The target is a carrier domain-containing protein from Actinomycetes. Its binding site is a mostly helical surface, where a hydrophobic patch is bordered by polar and acidic side chains.

Target sequence: MADVDMTDVDMADGVVLAEWCDVLDVDAPSADDDFFELGGNSLLAVTLIERIESRLGVEVPLEQFFVDGRLGTLLDSARSAGAR

Starting minibinder: SRKMIVAGARAVLVFMMSKVVPQDKAGKLTREVVEEIEEDYKKKNAEVHAEVKEAAPPSDKAMVDRIFDDAKHNNLILLDLIMEKVDAAAANN

Predicted complex (target, then binder):
């Protein structure tokens, strides 16, 4: 049985949500929320992505986040990067 | 609208990072390269800022300046941080 299971996906989601809420200072995130529309900026985006990458040990494409800053897309990116 | 103005400013950020990321991945990001990207960014930002401002109704022009000036400030700080990382990596090698 593989040691990697759906618990790793749940942990990735938890890290992304925690850092998103912390960086933007929000309480009730939605998958359709866009980072830059909620008052994010390039420096905060770098902080967010670096924290996620550090905690999950994955690479999240920052350039694509600038194009599509939705939380749902970021969650998908973090899940995909971690699923090796 | 504010959403459209934000989209314009984001397009310039994407332009900037589309130049940084390939050079970084290739291991070719140097202070000189970042300085060239900064100059390209400043030109592109000025062009897009003016274009968005010209297209905006008079009542929105101040908002265009505020959003673009704030984005420019943050983006130049980001480039400075990238240059510092590049300088630090060079010093360690």
């Amino acid at each position: 049985m593989a040691d990697v299971d759906m618990t790793d996906v749940d942990m990735a989601d938890g890290v992304v949500l925690a850092e998103w809420c912390d960086v933007l200072d929000v309480d009730a995130p939605s998958a359709d929320d866009d980072f830059f529309e909620l008052g994010g900026n390039s420096l905060l985006a770098v902080t967010l992505i670096e924290r996620i990458e550090s905690r999950l040990g994955v690479e999240v494409p920052l350039e694509q986040f600038f194009v599509d800053g939705r939380l749902g897309t970021l969650l998908d990116s973090a899940r995909s990067a971690g699923a090796r | 609208s504010r959403k459209m103005i934000v989209a314009g400013a984001r397009a310039v950020l994407v332009f900037m990072m589309s130049k940084v990321v390939p050079q970084d991945k290739a291991g070719k990001l140097t202070r000189e390269v970042v300085e060239e990207i900064e100059e390209d960014y400043k030109k592109k930002n000025a062009e897009v800022h003016a274009e968005v401002k010209e297209a905006a109704p008079p009542s929105d022009k101040a908002m265009v300046d505020r959003i673009f000036d704030d984005a420019k400030h943050n983006n130049l700080i980001l480039l400075d941080l990238i240059m510092e990382k590049v300088d630090a990596a060079a010093a360690n090698n």

All structures and effects on binding described here are computed estimates, not measurements. The binder meets the target through its first and third helices. Each variant makes changes to the parent, the best binder so far.

We begin with R10E/L78Q. In helix 1, binder Arg10 forms a salt bridge with target Asp34, lies against Phe36 and hydrogen-bonds to the backbone of Phe66 and Val67. In helix 3, binder Leu78 touches target Val46. In simulations, the variant binds far less favorably than the parent. No reliable pose emerges, plausibly because glutamate repels Asp34 and glutamine suits a hydrophobic contact poorly.

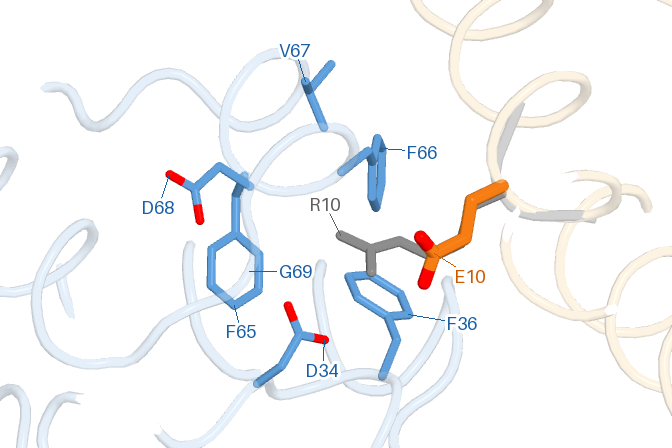
R10E overlaid on the parent's pose, with the old side chain gray, the new one orange, and target residues including Asp34 and Phe36 blue. In every panel, a dashed line is a polar contact in that particular model; the discussion ignores those that don't recur across predictions.

R2N/N75T changes binder Arg2, which grazes target Glu37, and binder Asn75, which hydrogen-bonds to target Ser42. On this prediction, the pair would weaken binding. The new contacts are uncertain, but the shorter, branched threonine may fail to reach Ser42.

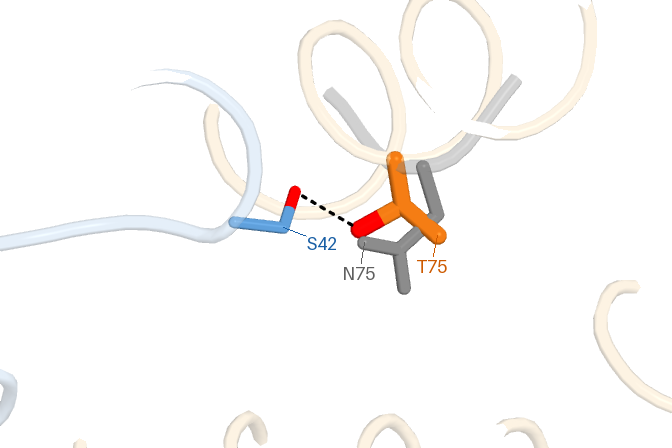
N75T beside target Ser42.

R10K/L13M/I77V changes the binder's Arg10, its Leu13, which nestles among target Phe36, Ser42 and Phe66, and its Ile77, which meets target Leu43. With these changes, the modelled binder holds much more loosely. Its placement is unresolved. Preserving charge and hydrophobicity seems insufficient, so side-chain shape probably matters too.

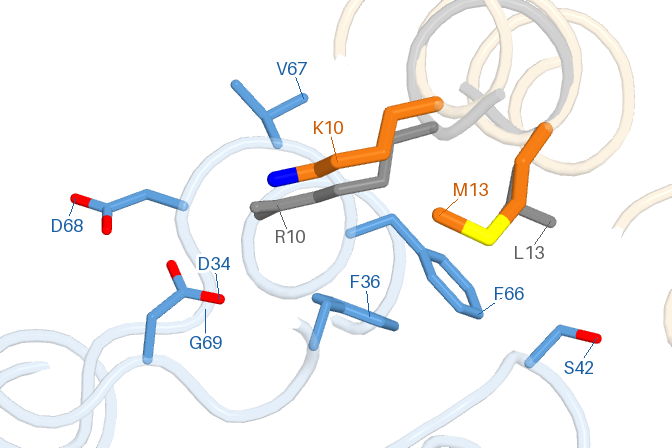
R10K and L13M near target Asp34, Phe36, Ser42 and Phe66.

M17Y/I67M changes binder Met17, which rests on target Phe66 from helix 1, and binder Ile67, a helix 3 residue without lasting target contact. The predicted affinity exceeds the parent's, and this variant becomes the parent. Tyr17 keeps the Phe66 contact and adds target Leu62 and Glu63, although binder Lys3 no longer lies snugly against target Glu37. Met67 stays off the interface, so the broad aromatic ring is the likelier cause, though neither change is tested alone.

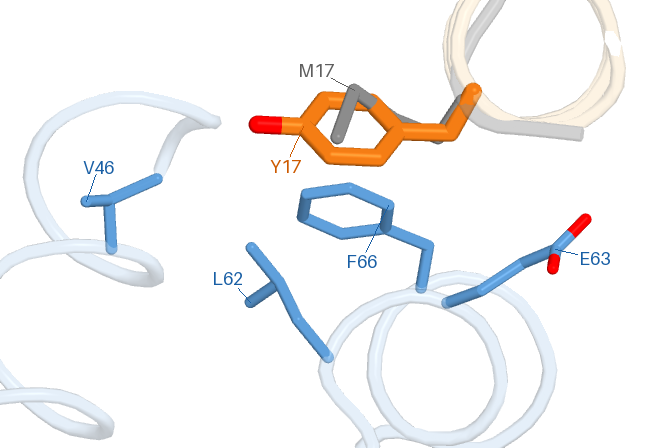
M17Y among target Val46, Leu62, Glu63 and Phe66.

S59E/M83K places charges at two helix 3 positions that have no steady partner on the target. Versus the parent, it is predicted to be about as good a binder, and it is not carried forward. Neither new side chain engages the target, which probably explains the tolerance.

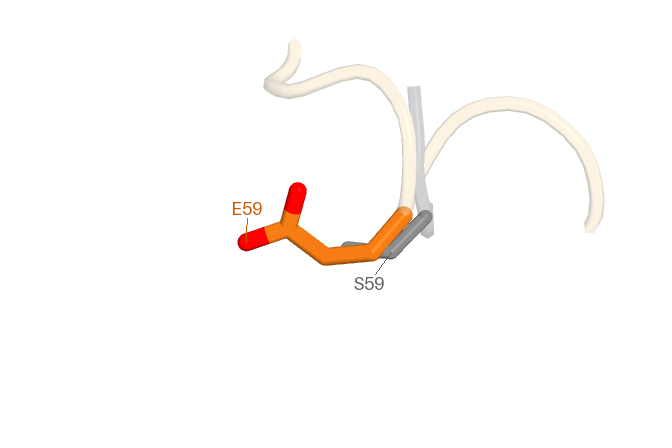
S59E, with no target residue near enough to draw.

L13N/Y17M/N74D changes binder Leu13 and Tyr17, both against target Phe66, and binder Asn74, against target Leu43. With all three present, the binder's hold is expected to loosen greatly. No dependable pose is found. Likely costs include a polar amide on the hydrophobic patch, the loss of the tyrosine ring and a charge beside Leu43.

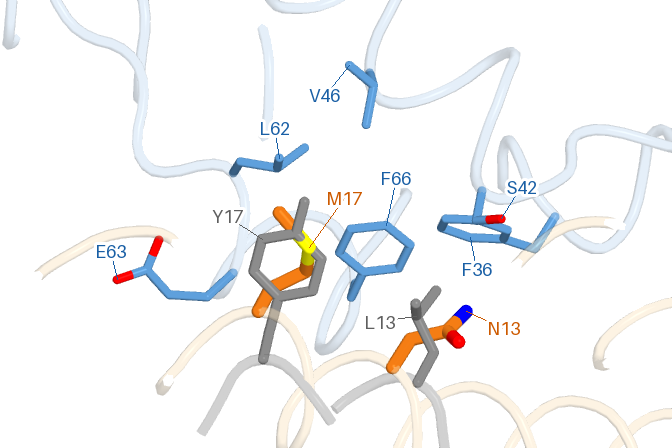
Y17M and L13N near target Phe36, Ser42, Leu62 and Phe66.

R10K/V14A/L78F changes three binder residues: Arg10 at target Asp34, Val14 at target Phe66 and Val67, and Leu78 at target Val46. The simulated complex is far less favorable than the parent's, and its geometry is uncertain. Lysine may miss arginine's hydrogen bonds, alanine may leave a gap, and phenylalanine may crowd its neighbors.

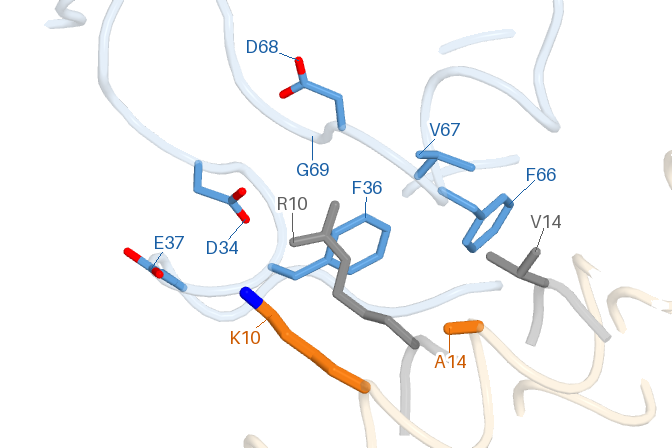
R10K and V14A near target Asp34, Phe36, Phe66 and Val67.

R10A/V21L/L78E alters the same Arg10 and Leu78 contacts, along with binder Val21, which only brushes target Glu63. These changes are predicted to make binding much weaker. The binder cannot be placed reliably. Alanine cannot form the salt bridge, and glutamate presumably fares poorly beside the nonpolar target Val46.

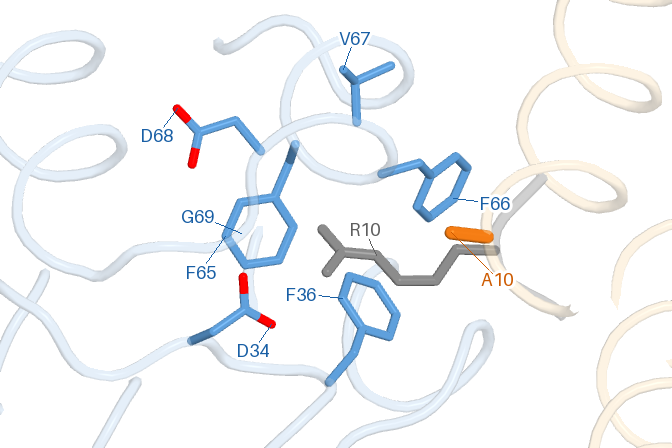
R10A overlaid on the parent's pose, near target Asp34, Phe36 and Phe66.

R10K/L13V changes two binder residues about a helical turn apart, both touching target Phe36 and Phe66. Once they are replaced, the binder is computed to bind far more loosely, with no clear pose. Lysine lacks the flat guanidinium group that lets arginine donate hydrogen bonds in one broad plane, and valine may be too short to fill leucine's space.

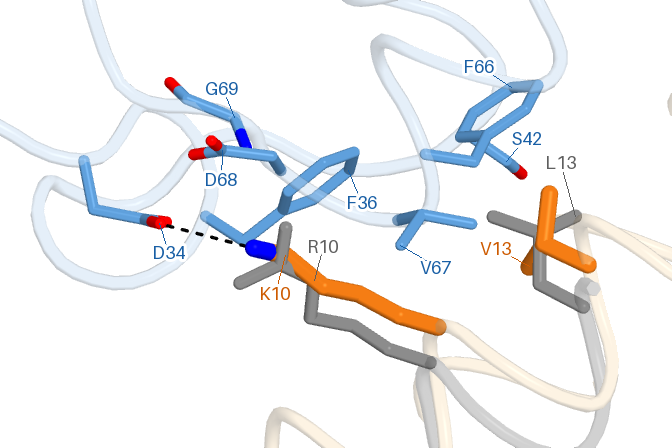
R10K and L13V near target Asp34, Phe36, Ser42 and Phe66.

V6I/L13Y enlarges binder Val6 and Leu13, which both lean on target Phe36 from helix 1. The predicted affinity falls far below the parent's. The new contacts are unresolved, but tyrosine may be too bulky for position 13, and isoleucine could add to the crowding.

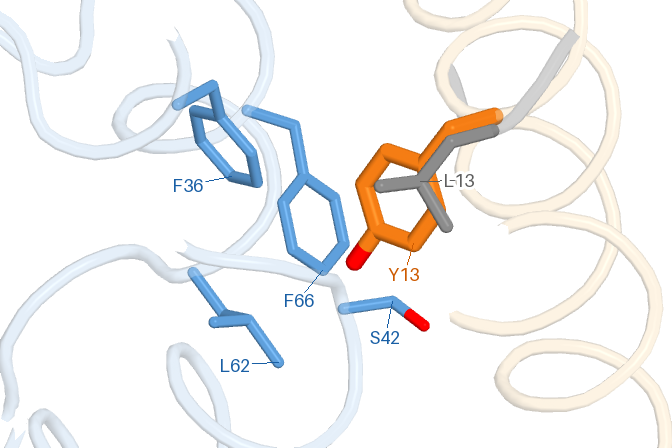
L13Y overlaid on the parent's pose, among target Phe36, Ser42, Leu62 and Phe66.

L13I/H49R swaps binder Leu13, set against target Phe36, Ser42 and Phe66, for its isomer, and changes binder His49, which lies off the interface in helix 2. Versus the parent, this is predicted to be a much weaker binder. Ile13 still touches Ser42 and Phe66 but loses Phe36, while Arg49 gains no stable contact. This suggests that even the point at which side chain 13 branches matters, although an effect of H49R cannot be excluded.

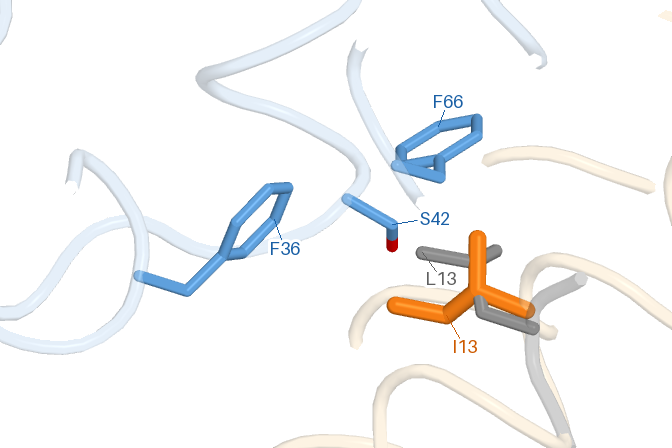
L13I among target Phe36, Ser42 and Phe66.

K3M/S18N/L78K changes binder Lys3 and Ser18, which skim target Glu37 and Glu63 respectively, and binder Leu78, on target Val46. With these in place, the modelled hold loosens sharply, and no trustworthy pose remains. Putting a charge into a hydrophobic contact is a plausible cause, though the other changes may contribute.

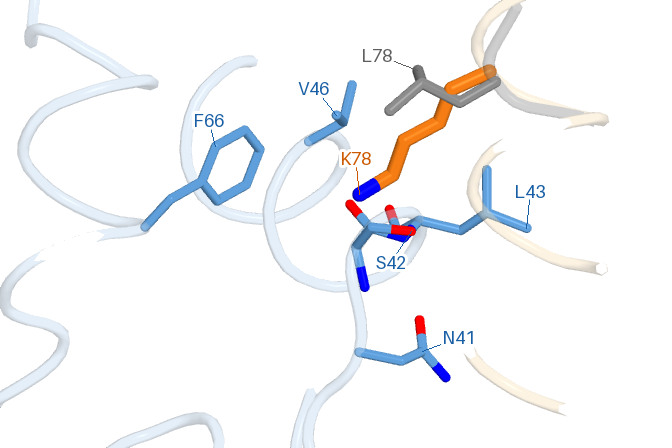
L78K overlaid on the parent's pose, near target Leu43, Val46 and Phe66.

R10P/Y17S changes binder Arg10, the partner of target Asp34, and binder Tyr17, which covers target Leu62, Glu63 and Phe66. In simulations, it binds much less favorably than the parent. The arrangement is uncertain, but proline probably distorts helix 1 besides removing the charge, and serine offers little surface in place of the ring.

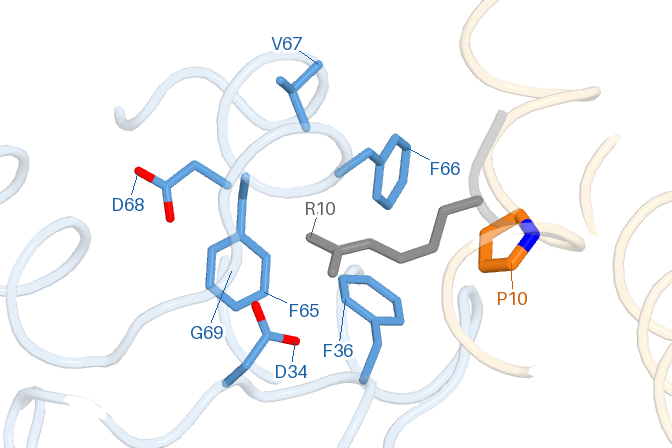
R10P overlaid on the parent's pose, near target Asp34, Phe36 and Val67.

F15W/A55E/K85A changes one residue in each of the binder's three helices. None steadily touches the target in the parent, although Lys85 pairs with target Glu50 in the starting design. On this prediction, the changes would strengthen binding, and the variant becomes the parent. The new side chains also lack lasting target contacts, so contacts do not explain the gain.

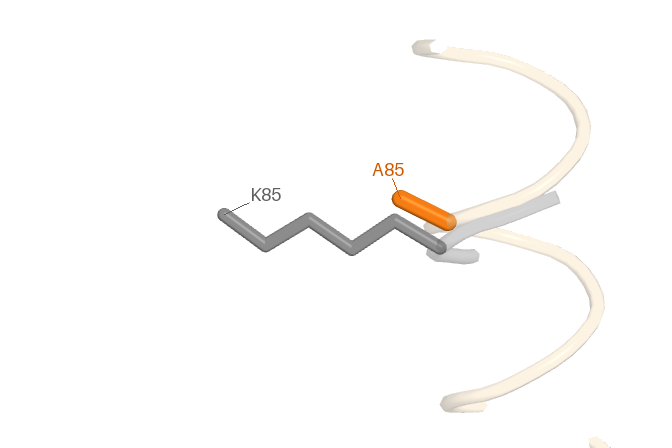
K85A, with no target residue close enough to show.

L13F/L78R changes binder Leu13, still among target Phe36, Ser42 and Phe66, and binder Leu78, which in this parent rests on target Phe66. With both replaced, the binder is expected to bind far more loosely. It has no well-defined pose. A rigid ring may overfill position 13, while arginine brings charge to a nonpolar contact.

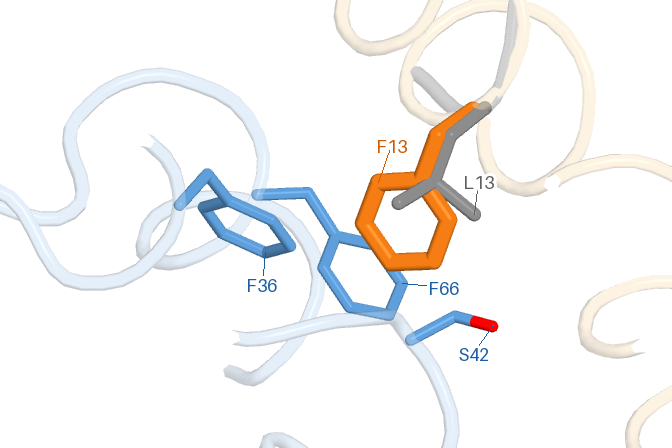
L13F overlaid on the parent's pose, among target Phe36, Ser42 and Phe66.

R2H/P22E changes opposite ends of helix 1. Binder Arg2 now hydrogen-bonds to the backbone of target Glu37, while binder Pro22 has no steady target partner. The computed affinity exceeds the parent's, and both changes are kept. His2 only grazes Glu37 and Glu22 stays off the interface, so the contacts leave this improvement unexplained.

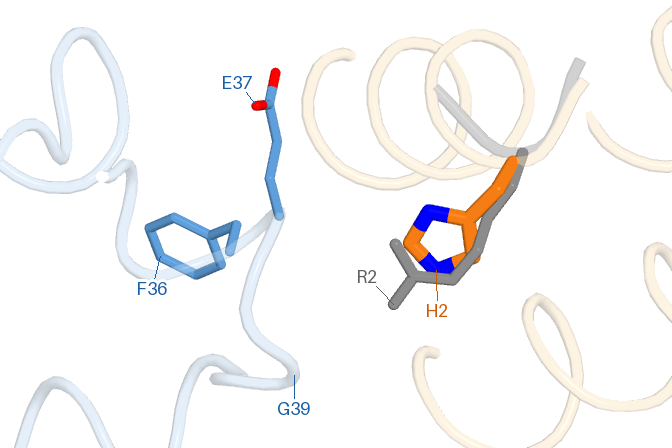
R2H near target Phe36, Glu37 and Gly39.

This last variant is the best overall. It carries R2H/F15W/M17Y/P22E/A55E/I67M/K85A and is predicted to bind far better than the starting design.

Final sequence: SHKMIVAGARAVLVWMYSKVVEQDKAGKLTREVVEEIEEDYKKKNAEVHAEVKEEAPPSDKAMVDRMFDDAKHNNLILLDLIMEAVDAAAANN

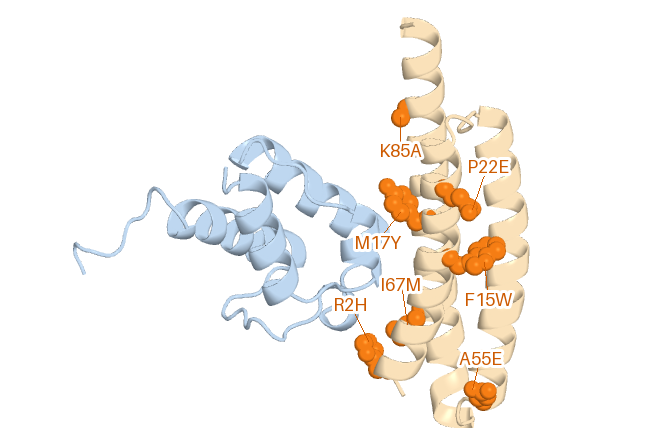
The final complex, with the target pale blue, the binder pale orange and side chains that differ from the start as orange spheres.

Taken together, the predictions favor a binder that covers target Phe36 and Phe66 with closely fitted side chains. On helix 1, they favor arginine at position 10, to reach both target Asp34 and the Phe66 backbone, and leucine at 13, flanked by valines at 6 and 14. Tyrosine at 17 extends the interface to target Leu62 and Glu63, while binder Lys3 and Val21 meet target Glu37 and Glu63 at the edges. On helix 3, the favored design keeps Asn74 against target Asn41 and Leu43, Asn75 hydrogen-bonded to target Ser42, and the hydrophobic Ile77 and Leu78 against target Leu43 and Phe66, respectively.

The predictions disfavor variants that replace binder Arg10, even with lysine, reshape Leu13, shrink Tyr17, or put a polar, charged or aromatic residue at position 78. Since every variant combines changes, these preferences are inferred from recurring patterns. The most room for change appears to lie at positions with little or no target contact.